User: The target is a bacterial DUF985 domain-containing protein: MTADEVIALLGLVPHPEGGHFRETFRDPTEVAPGRAASTAIYFLLAKGERSHWHRVDAAEVWHWHGGAPLRLSVAADRATPETVTLGQNLAAGERPQAVVPAHAWQAAESLGDWTLVGCTVAPGFSFETFELAPPDFAP
The starting binder is a nanobody: EVQLVESGGGVVQPGGSLRLSCVASRITLSNFMIAWYRQTPGNQRDWLATIYGKRITRYADSVKGRFTVSRDNAKNTVYLQMNSLRPEDTALYYCRDDLEEYWGQGTLVTVSS

In silico complex, binder last:
Amino acid sequence: MTADEVIALLGLVPHPEGGHFRETFRDPTEVAPGRAASTAIYFLLAKGERSHWHRVDAAEVWHWHGGAPLRLSVAADRATPETVTLGQNLAAGERPQAVVPAHAWQAAESLGDWTLVGCTVAPGFSFETFELAPPDFAP
Amino acid sequence: EVQLVESGGGVVQPGGSLRLSCVASRITLSNFMIAWYRQTPGNQRDWLATIYGKRITRYADSVKGRFTVSRDNAKNTVYLQMNSLRPEDTALYYCRDDLEEYWGQGTLVTVSS
Repeated sequence: MTADEVIALLGLVPHPEGGHFRETFRDPTEVAPGRAASTAIYFLLAKGERSHWHRVDAAEVWHWHGGAPLRLSVAADRATPETVTLGQNLAAGERPQAVVPAHAWQAAESLGDWTLVGCTVAPGFSFETFELAPPDFAP
Repeated sequence: EVQLVESGGGVVQPGGSLRLSCVASRITLSNFMIAWYRQTPGNQRDWLATIYGKRITRYADSVKGRFTVSRDNAKNTVYLQMNSLRPEDTALYYCRDDLEEYWGQGTLVTVSS
């Protein structure tokens, strides 16, 4: 399947960080007024797309689902970013999930034609607390 | 019974300005993803701008620098400020909740001398 076919099949829409997403779960349980206990999305990055540096006020777990491996970069203190490769080839050092701590900068790119991941955030994701870095930002 | 209602359209001369409003009923704005589109007769609806949350915005190249999208949480309203209007901006303008795929009824903007 191509990236465009996956986007159409799953009803994904553009995300302001880059790539395409759809929220698949928003917990009706709230941990604070207006703040869901957790959320989950599908997120797709195609070749040449980048999830630009962003941060959220909650821990985020990336779950590899399909396609090519994905390079996830995390920078907690604007020090040298650390990377992990998300994928299914465990023998090559790929891991199917990784945690981004709350408030850490994160960025990502597919290492092939496309990558589909799930992203879970707890407490639940909100655009109100989502911070997208300026285009020229580098930690 | 979710509804989006556009208003603020009208007739304006080239170079003029208008502000469109999109009022949402029965929806909280905390995770809103509201987009503006326009349509001329015989054509598909063209995407113009999207606001995510309070202040994250994206614009089509055709309107970047001239149009600004914003929201007022207290009024459950998203605005499209249109400046430096041109005759080619004449269209029926819609707001849409892109995640839930709800459309408003549209408001007509005519730019003519």
How does it sit on the target?

Advisor: All structures here are computed, and every verdict on binding comes from a predicted interface score rather than a measurement. Residues are numbered sequentially along each chain, not by an antibody scheme.

The binder leans mainly on CDR2. Its Y52 rests on target P16 and F127, its I56 on target P16 and F130, and its R58 hydrogen-bonds to the backbone of target P16. Binder K54 and framework R71 form salt bridges with target E128. In CDR1, M33 covers target V13 and F21, while E101 in CDR3 pairs with target R22.

User: What does the binder swap L99I do?

Advisor: L99, in CDR3, only grazes target F21 and R22. Predicted affinity increases, making this the working design. I99 just reaches target E23, but binder W47 gains contact with target P14, and binder Y52 with target P14 and H15. Binder M33 leaves target V13, and binder R71 loses its salt bridge. The benefit may come from this resettling.

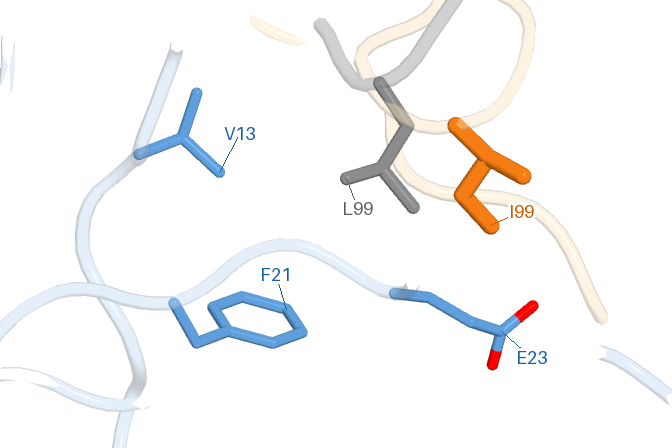
L99I beside target V13, F21 and E23, with the old side chain gray, the new one orange and target residues blue. Throughout, dashed lines are the polar contacts of just the one model drawn; the text counts only contacts that most of the models share.

User: And D98L, next door?

Advisor: Binder D98 lies against target V13. The swap is expected to reduce affinity and is dropped. No reliable pose emerges, so contacts cannot explain why a hydrophobic side chain fares worse beside valine.

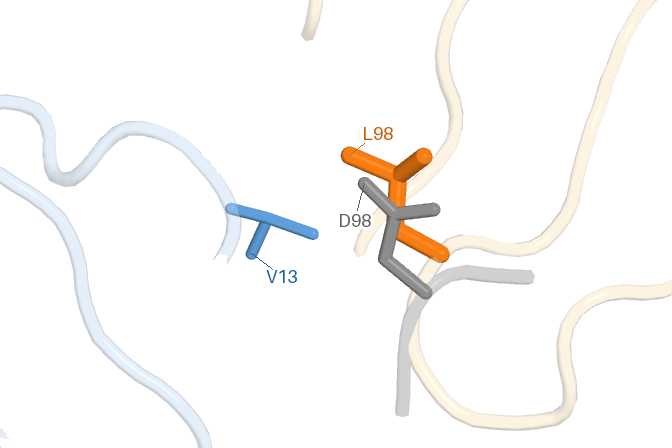
D98L beside target V13.

User: What about Y52F?

Advisor: Binder Y52 contacts target P14, H15, P16 and F127, and hydrogen-bonds to the P14 backbone. Predicted affinity decreases sharply, so tyrosine stays. The variant's placement is uncertain, but perhaps a bulky ring sits poorly here without a hydroxyl to anchor it.

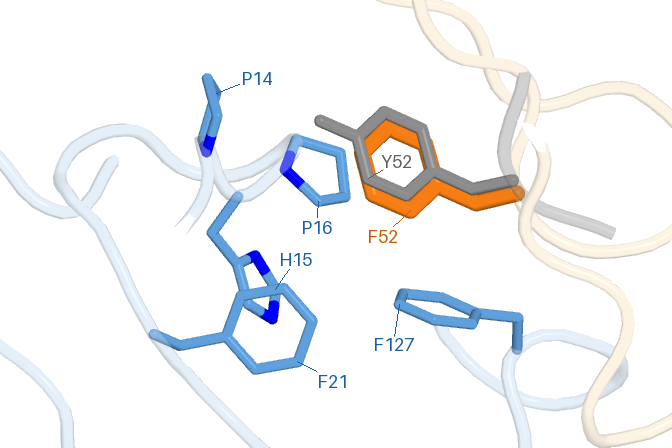
Y52F among target P14, H15, P16, F21 and F127.

User: How does Y52W compare?

Advisor: It replaces the same tyrosine, between target P14 to P16 and F127. The variant is far inferior by the score and is set aside. It has no dependable pose; the larger ring may be hard to accommodate.

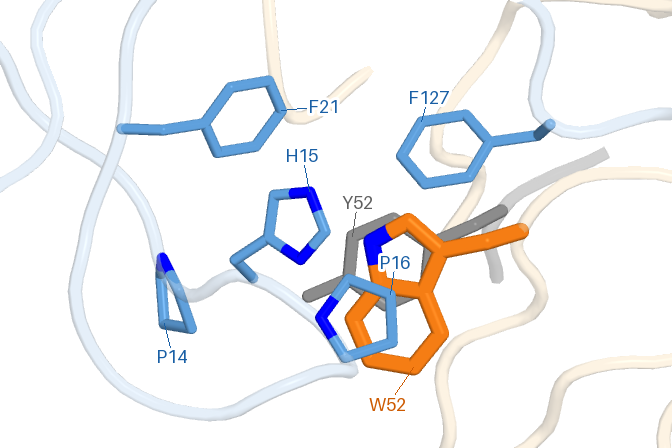
Y52W among target P14, H15, P16, F21 and F127.

User: What happens with Y52D+K54S+R96N?

Advisor: Besides that tyrosine's contacts, binder K54 has a salt bridge to target E128, and binder R96 brushes target V13. The combination is predicted to destabilize the complex greatly and is not kept. Losing positive charge near E128 could matter, but with an uncertain pose and simultaneous swaps, none can be singled out.

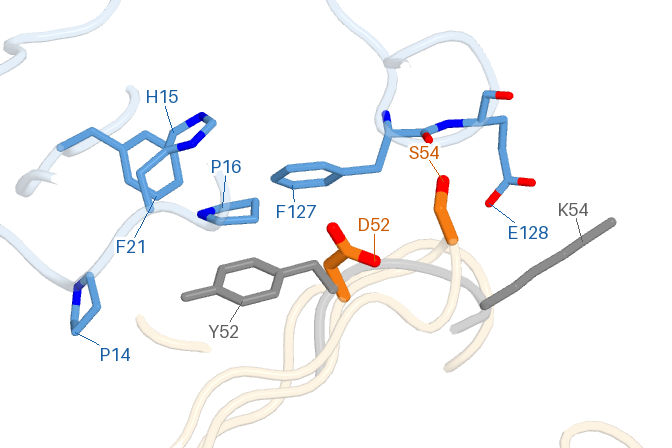
Y52D and K54S laid onto the earlier design's pose, near target P14, P16, F127 and E128.

User: And G53L?

Advisor: Binder G53 lightly touches target F127 and E128. Leucine is predicted to be strongly deleterious, so glycine remains. The structure is unresolved, though the loop plausibly depends on glycine's small size or backbone freedom.

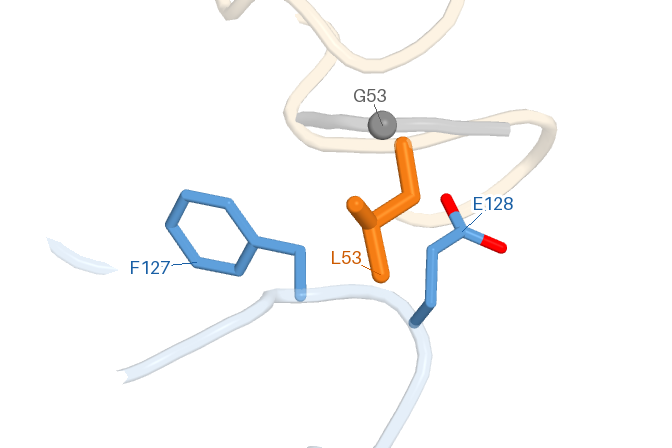
G53L laid onto the earlier design's pose, beside target F127 and E128.

User: What does S30A do in CDR1?

Advisor: S30 makes glancing contact with target E128. Predicted affinity decreases, and serine is retained. Its hydroxyl may suit the acidic neighbor, but there is no trustworthy pose to confirm that.

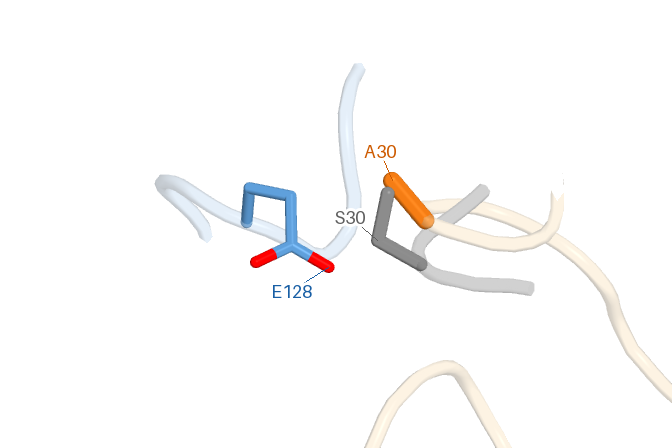
S30A laid onto the earlier design's pose, beside target E128.

User: How about K54N+R58F+E101D?

Advisor: Binder K54 and E101 form salt bridges with target E128 and R22 respectively, and binder R58 rests on target P16. Together the swaps are expected to reduce affinity greatly, and they are discarded. The variant cannot be placed reliably. Removing one charge and shortening another side chain could disrupt both bridges, though this trial isolates neither effect.

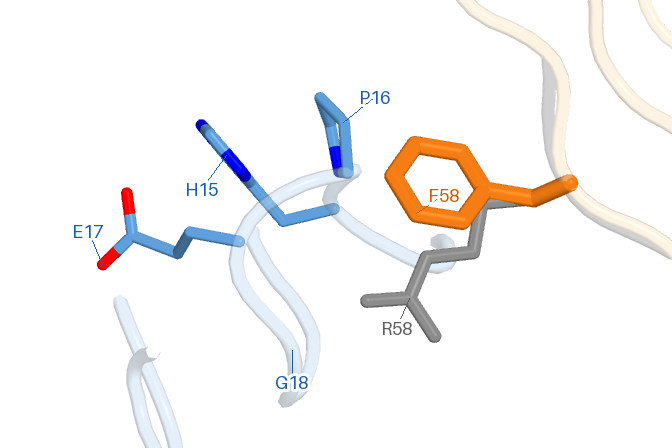
R58F laid onto the earlier design's pose, near target H15, P16, E17 and G18.

User: What comes of N31K+F32S+M33L?

Advisor: Binder N31 skims target S126, binder F32 has no consistent partner, and binder M33 lies on target F21 and F127. The set is predicted to be beneficial and joins L99I in the working design. L33 keeps the contact with target F21, while binder K31 and S32 make no lasting contact. The contacts do not explain the gain, and no single swap can be credited.

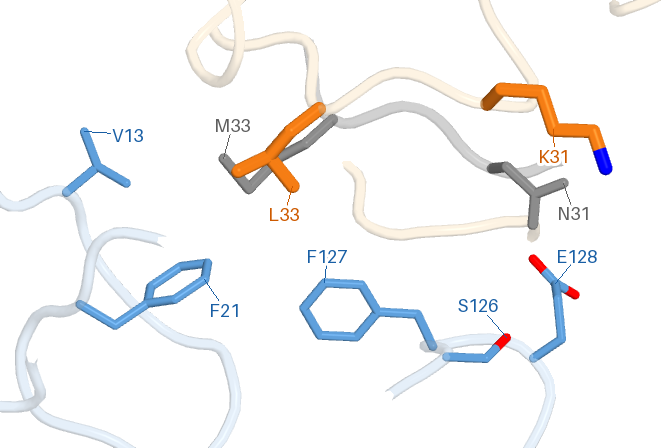
M33L and N31K near target V13, F21, S126, F127 and E128.

User: And D98Y on that design?

Advisor: Binder D98 still sits against target V13. Predicted affinity decreases steeply, so aspartate stays. The pose is uncertain, but since leucine also lost ground, the position may prefer a small or acidic side chain.

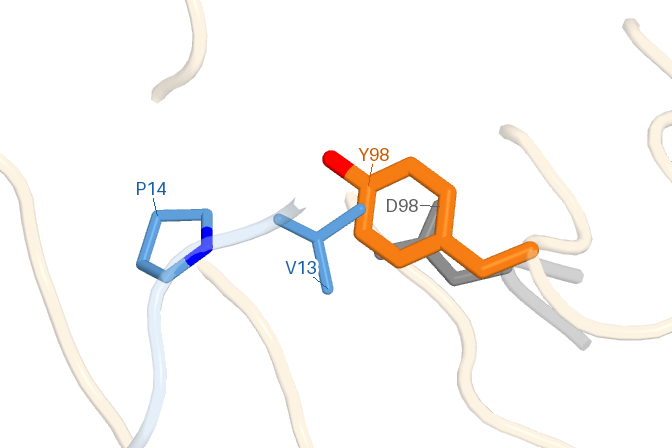
D98Y beside target V13 and P14.

User: What does Y52W do with the new CDR1?

Advisor: The tyrosine still touches target P14 to P16 and F127, with its hydrogen bond to the P14 backbone. Tryptophan is inferior by the score and is not adopted. It contacts target P16, F127 and F130, giving up P14 and H15. This again suggests that an unanchored bulky ring is a poor fit.

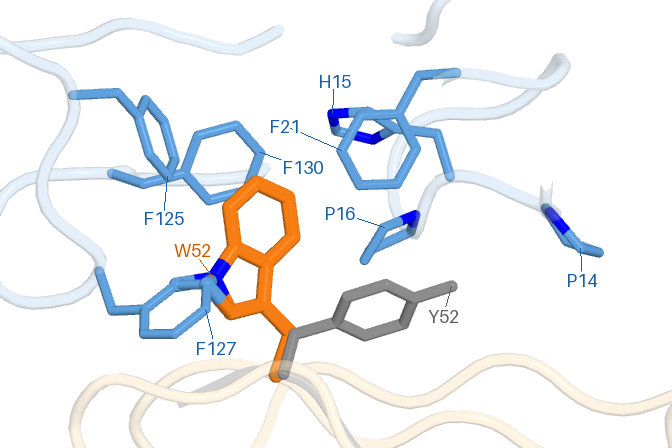
Y52W among target P14, H15, P16, F127 and F130.

User: How does G53F fare?

Advisor: The glycine is just within reach of target F127 and E128. The swap is predicted to destabilize the complex and is left out. The ring presses on both residues, and binder L33, K54 and I56 gain contacts with target F127, F130 and L132 respectively. However, binder Y52, K54 and I56 lose their respective packing against target F127, E128 and F130. Bulk here seems to displace its neighbors.

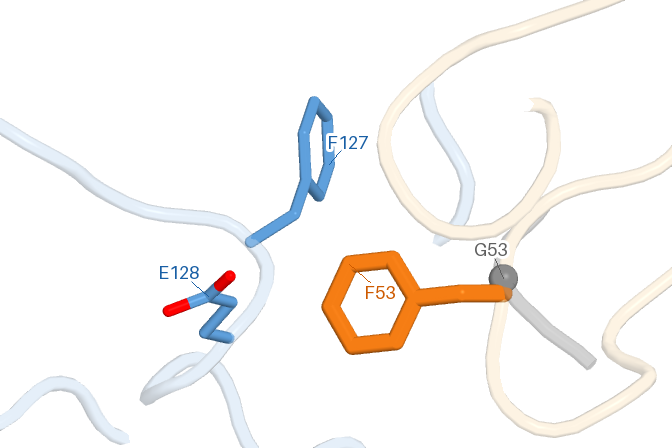
G53F beside target F127 and E128, with the old binder laid onto the new pose.

User: What about L33I?

Advisor: Binder L33 rests on target F21. Isoleucine is expected to reduce affinity, so leucine is kept. I33 reaches both target F21 and F127, so lost contact is no explanation. Branching next to the backbone might suit this spot less well.

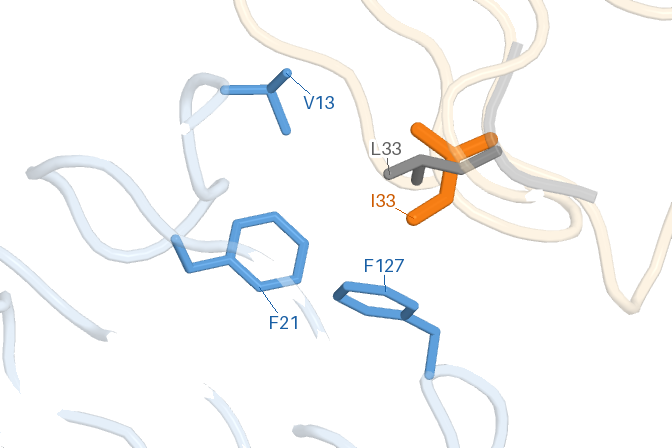
L33I near target V13, F21 and F127.

User: And R58Q?

Advisor: Binder R58 now only brushes target P14, H15, P16 and G18. The swap is predicted to be deleterious, and arginine remains. Glutamine gains a hydrogen bond to the backbone of target H15, so the contacts leave the decline unexplained.

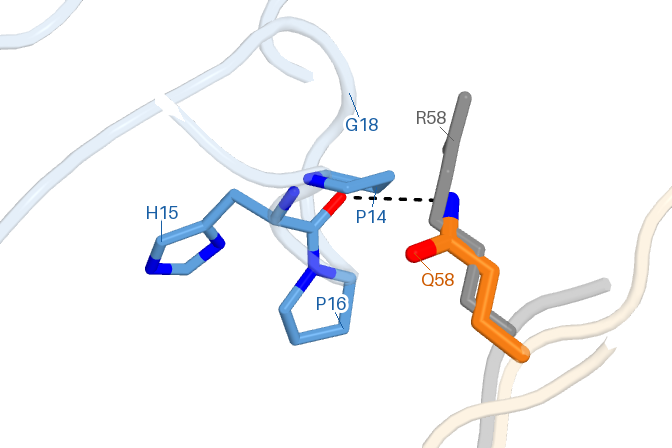
R58Q beside target P14, H15, P16 and G18.

User: What happens with Y52E?

Advisor: The tyrosine spans target P14, H15, P16 and F127 and bonds to the P14 backbone. Predicted affinity increases, and E52 enters the working design. It keeps only target P16 and F127, and the pose shifts. Binder S30 now hydrogen-bonds to target E128, while binder K31 lies against that residue and bonds to the backbone of target G34. Removing the ring may let CDR1 engage more closely.

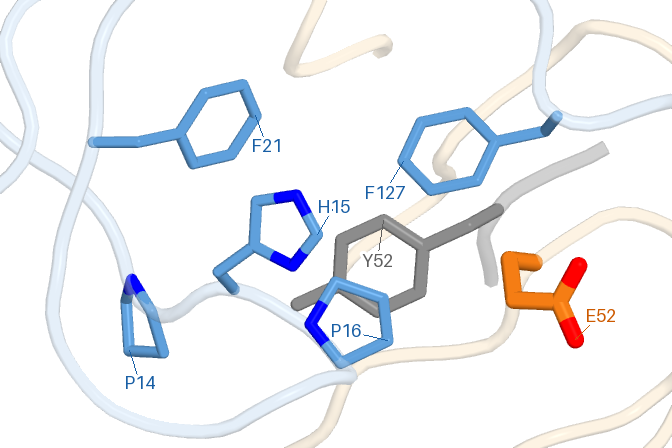
Y52E among target P14, H15, P16, F21 and F127.

User: And E52T from there?

Advisor: Binder E52 lies against target P16 and F127. Threonine is expected to enhance affinity greatly and is carried forward. It touches the same residues, so the contacts alone do not account for the gain. A small, neutral side chain is probably easier to bury against these nonpolar rings than a carboxylate.

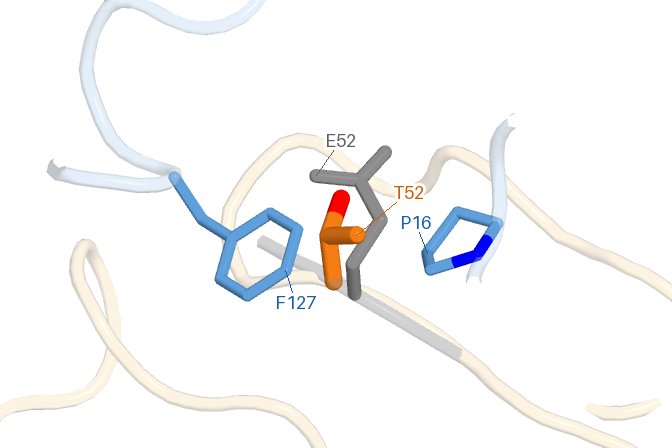
E52T beside target P16 and F127.

User: What does I99H do?

Advisor: In the current pose, binder I99 nestles against target F21 and F127. Histidine is far inferior by the score, so isoleucine stays. The pose shifts, with H99 hydrogen-bonding to target E23 and, through its own backbone, to target R22. Binder R96 bonds to the backbone of target G11 but nears the like charge of target R22. Binder K54 trades its bond to the target E128 backbone for contact with target F127, and binder T52 and I56 lose target P16 and F130 respectively. The new polar bonds apparently cannot repay the lost hydrophobic packing.

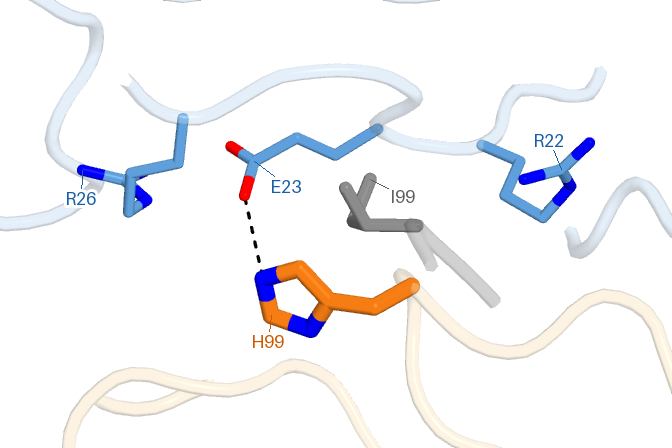
I99H near target R22, E23 and R26, with the old binder laid onto the new pose.

User: How about R58I?

Advisor: Binder R58 now hydrogen-bonds to the backbones of target H15 and G19 and lies along target P16 and G18. The swap is predicted to be neutral, leaving the working design unchanged. Isoleucine rests on target P14 and P16, and that nonpolar contact may offset the lost hydrogen bonds.

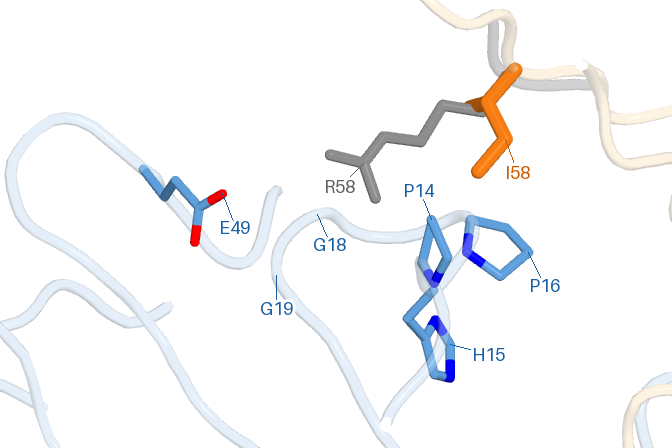
R58I near target P14, H15, P16, G18 and G19.

User: Which design is best overall?

Advisor: The one carrying N31K+F32S+M33L+Y52T+L99I, which is far superior to the start by the score and has a confidently predicted interface. Its sequence is: EVQLVESGGGVVQPGGSLRLSCVASRITLSKSLIAWYRQTPGNQRDWLATITGKRITRYADSVKGRFTVSRDNAKNTVYLQMNSLRPEDTALYYCRDDIEEYWGQGTLVTVSS

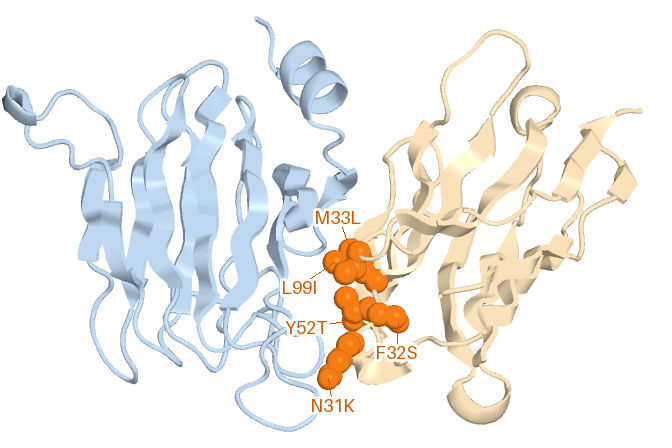
The whole final complex, with the target pale blue, the binder pale orange and side chains that differ from the start as orange spheres.

User: What does this target want from a binder?

Advisor: The predictions favor moderately sized side chains over the nonpolar patch formed by target P16, F21 and F127. On the binder, that means leucine at 33, isoleucine at 99 and, most clearly, a small, neutral threonine at 52. Binder I56 extends this packing to target F130 and L132, and binder W47 covers target P14.

Around that center, the favored design is polar. Binder S30, K31 and K54 gather at target E128, with K31 also bonding to the target G34 backbone. Binder E101 pairs with target R22, and binder D98 sits against target V13. The roles of binder K31, K54 and E101 are less certain, since none is swapped alone. Binder position 58 accepts either arginine's hydrogen bonds or isoleucine's packing, though glutamine scores lower in the earlier pose.

In the binder, the predictions disfavor aromatic rings at 52, bulk in place of G53, alanine at 30, isoleucine at 33, leucine or tyrosine at 98, and histidine at 99. They do not reward added contacts as such, so judge each swap also by what its neighbors gain or lose.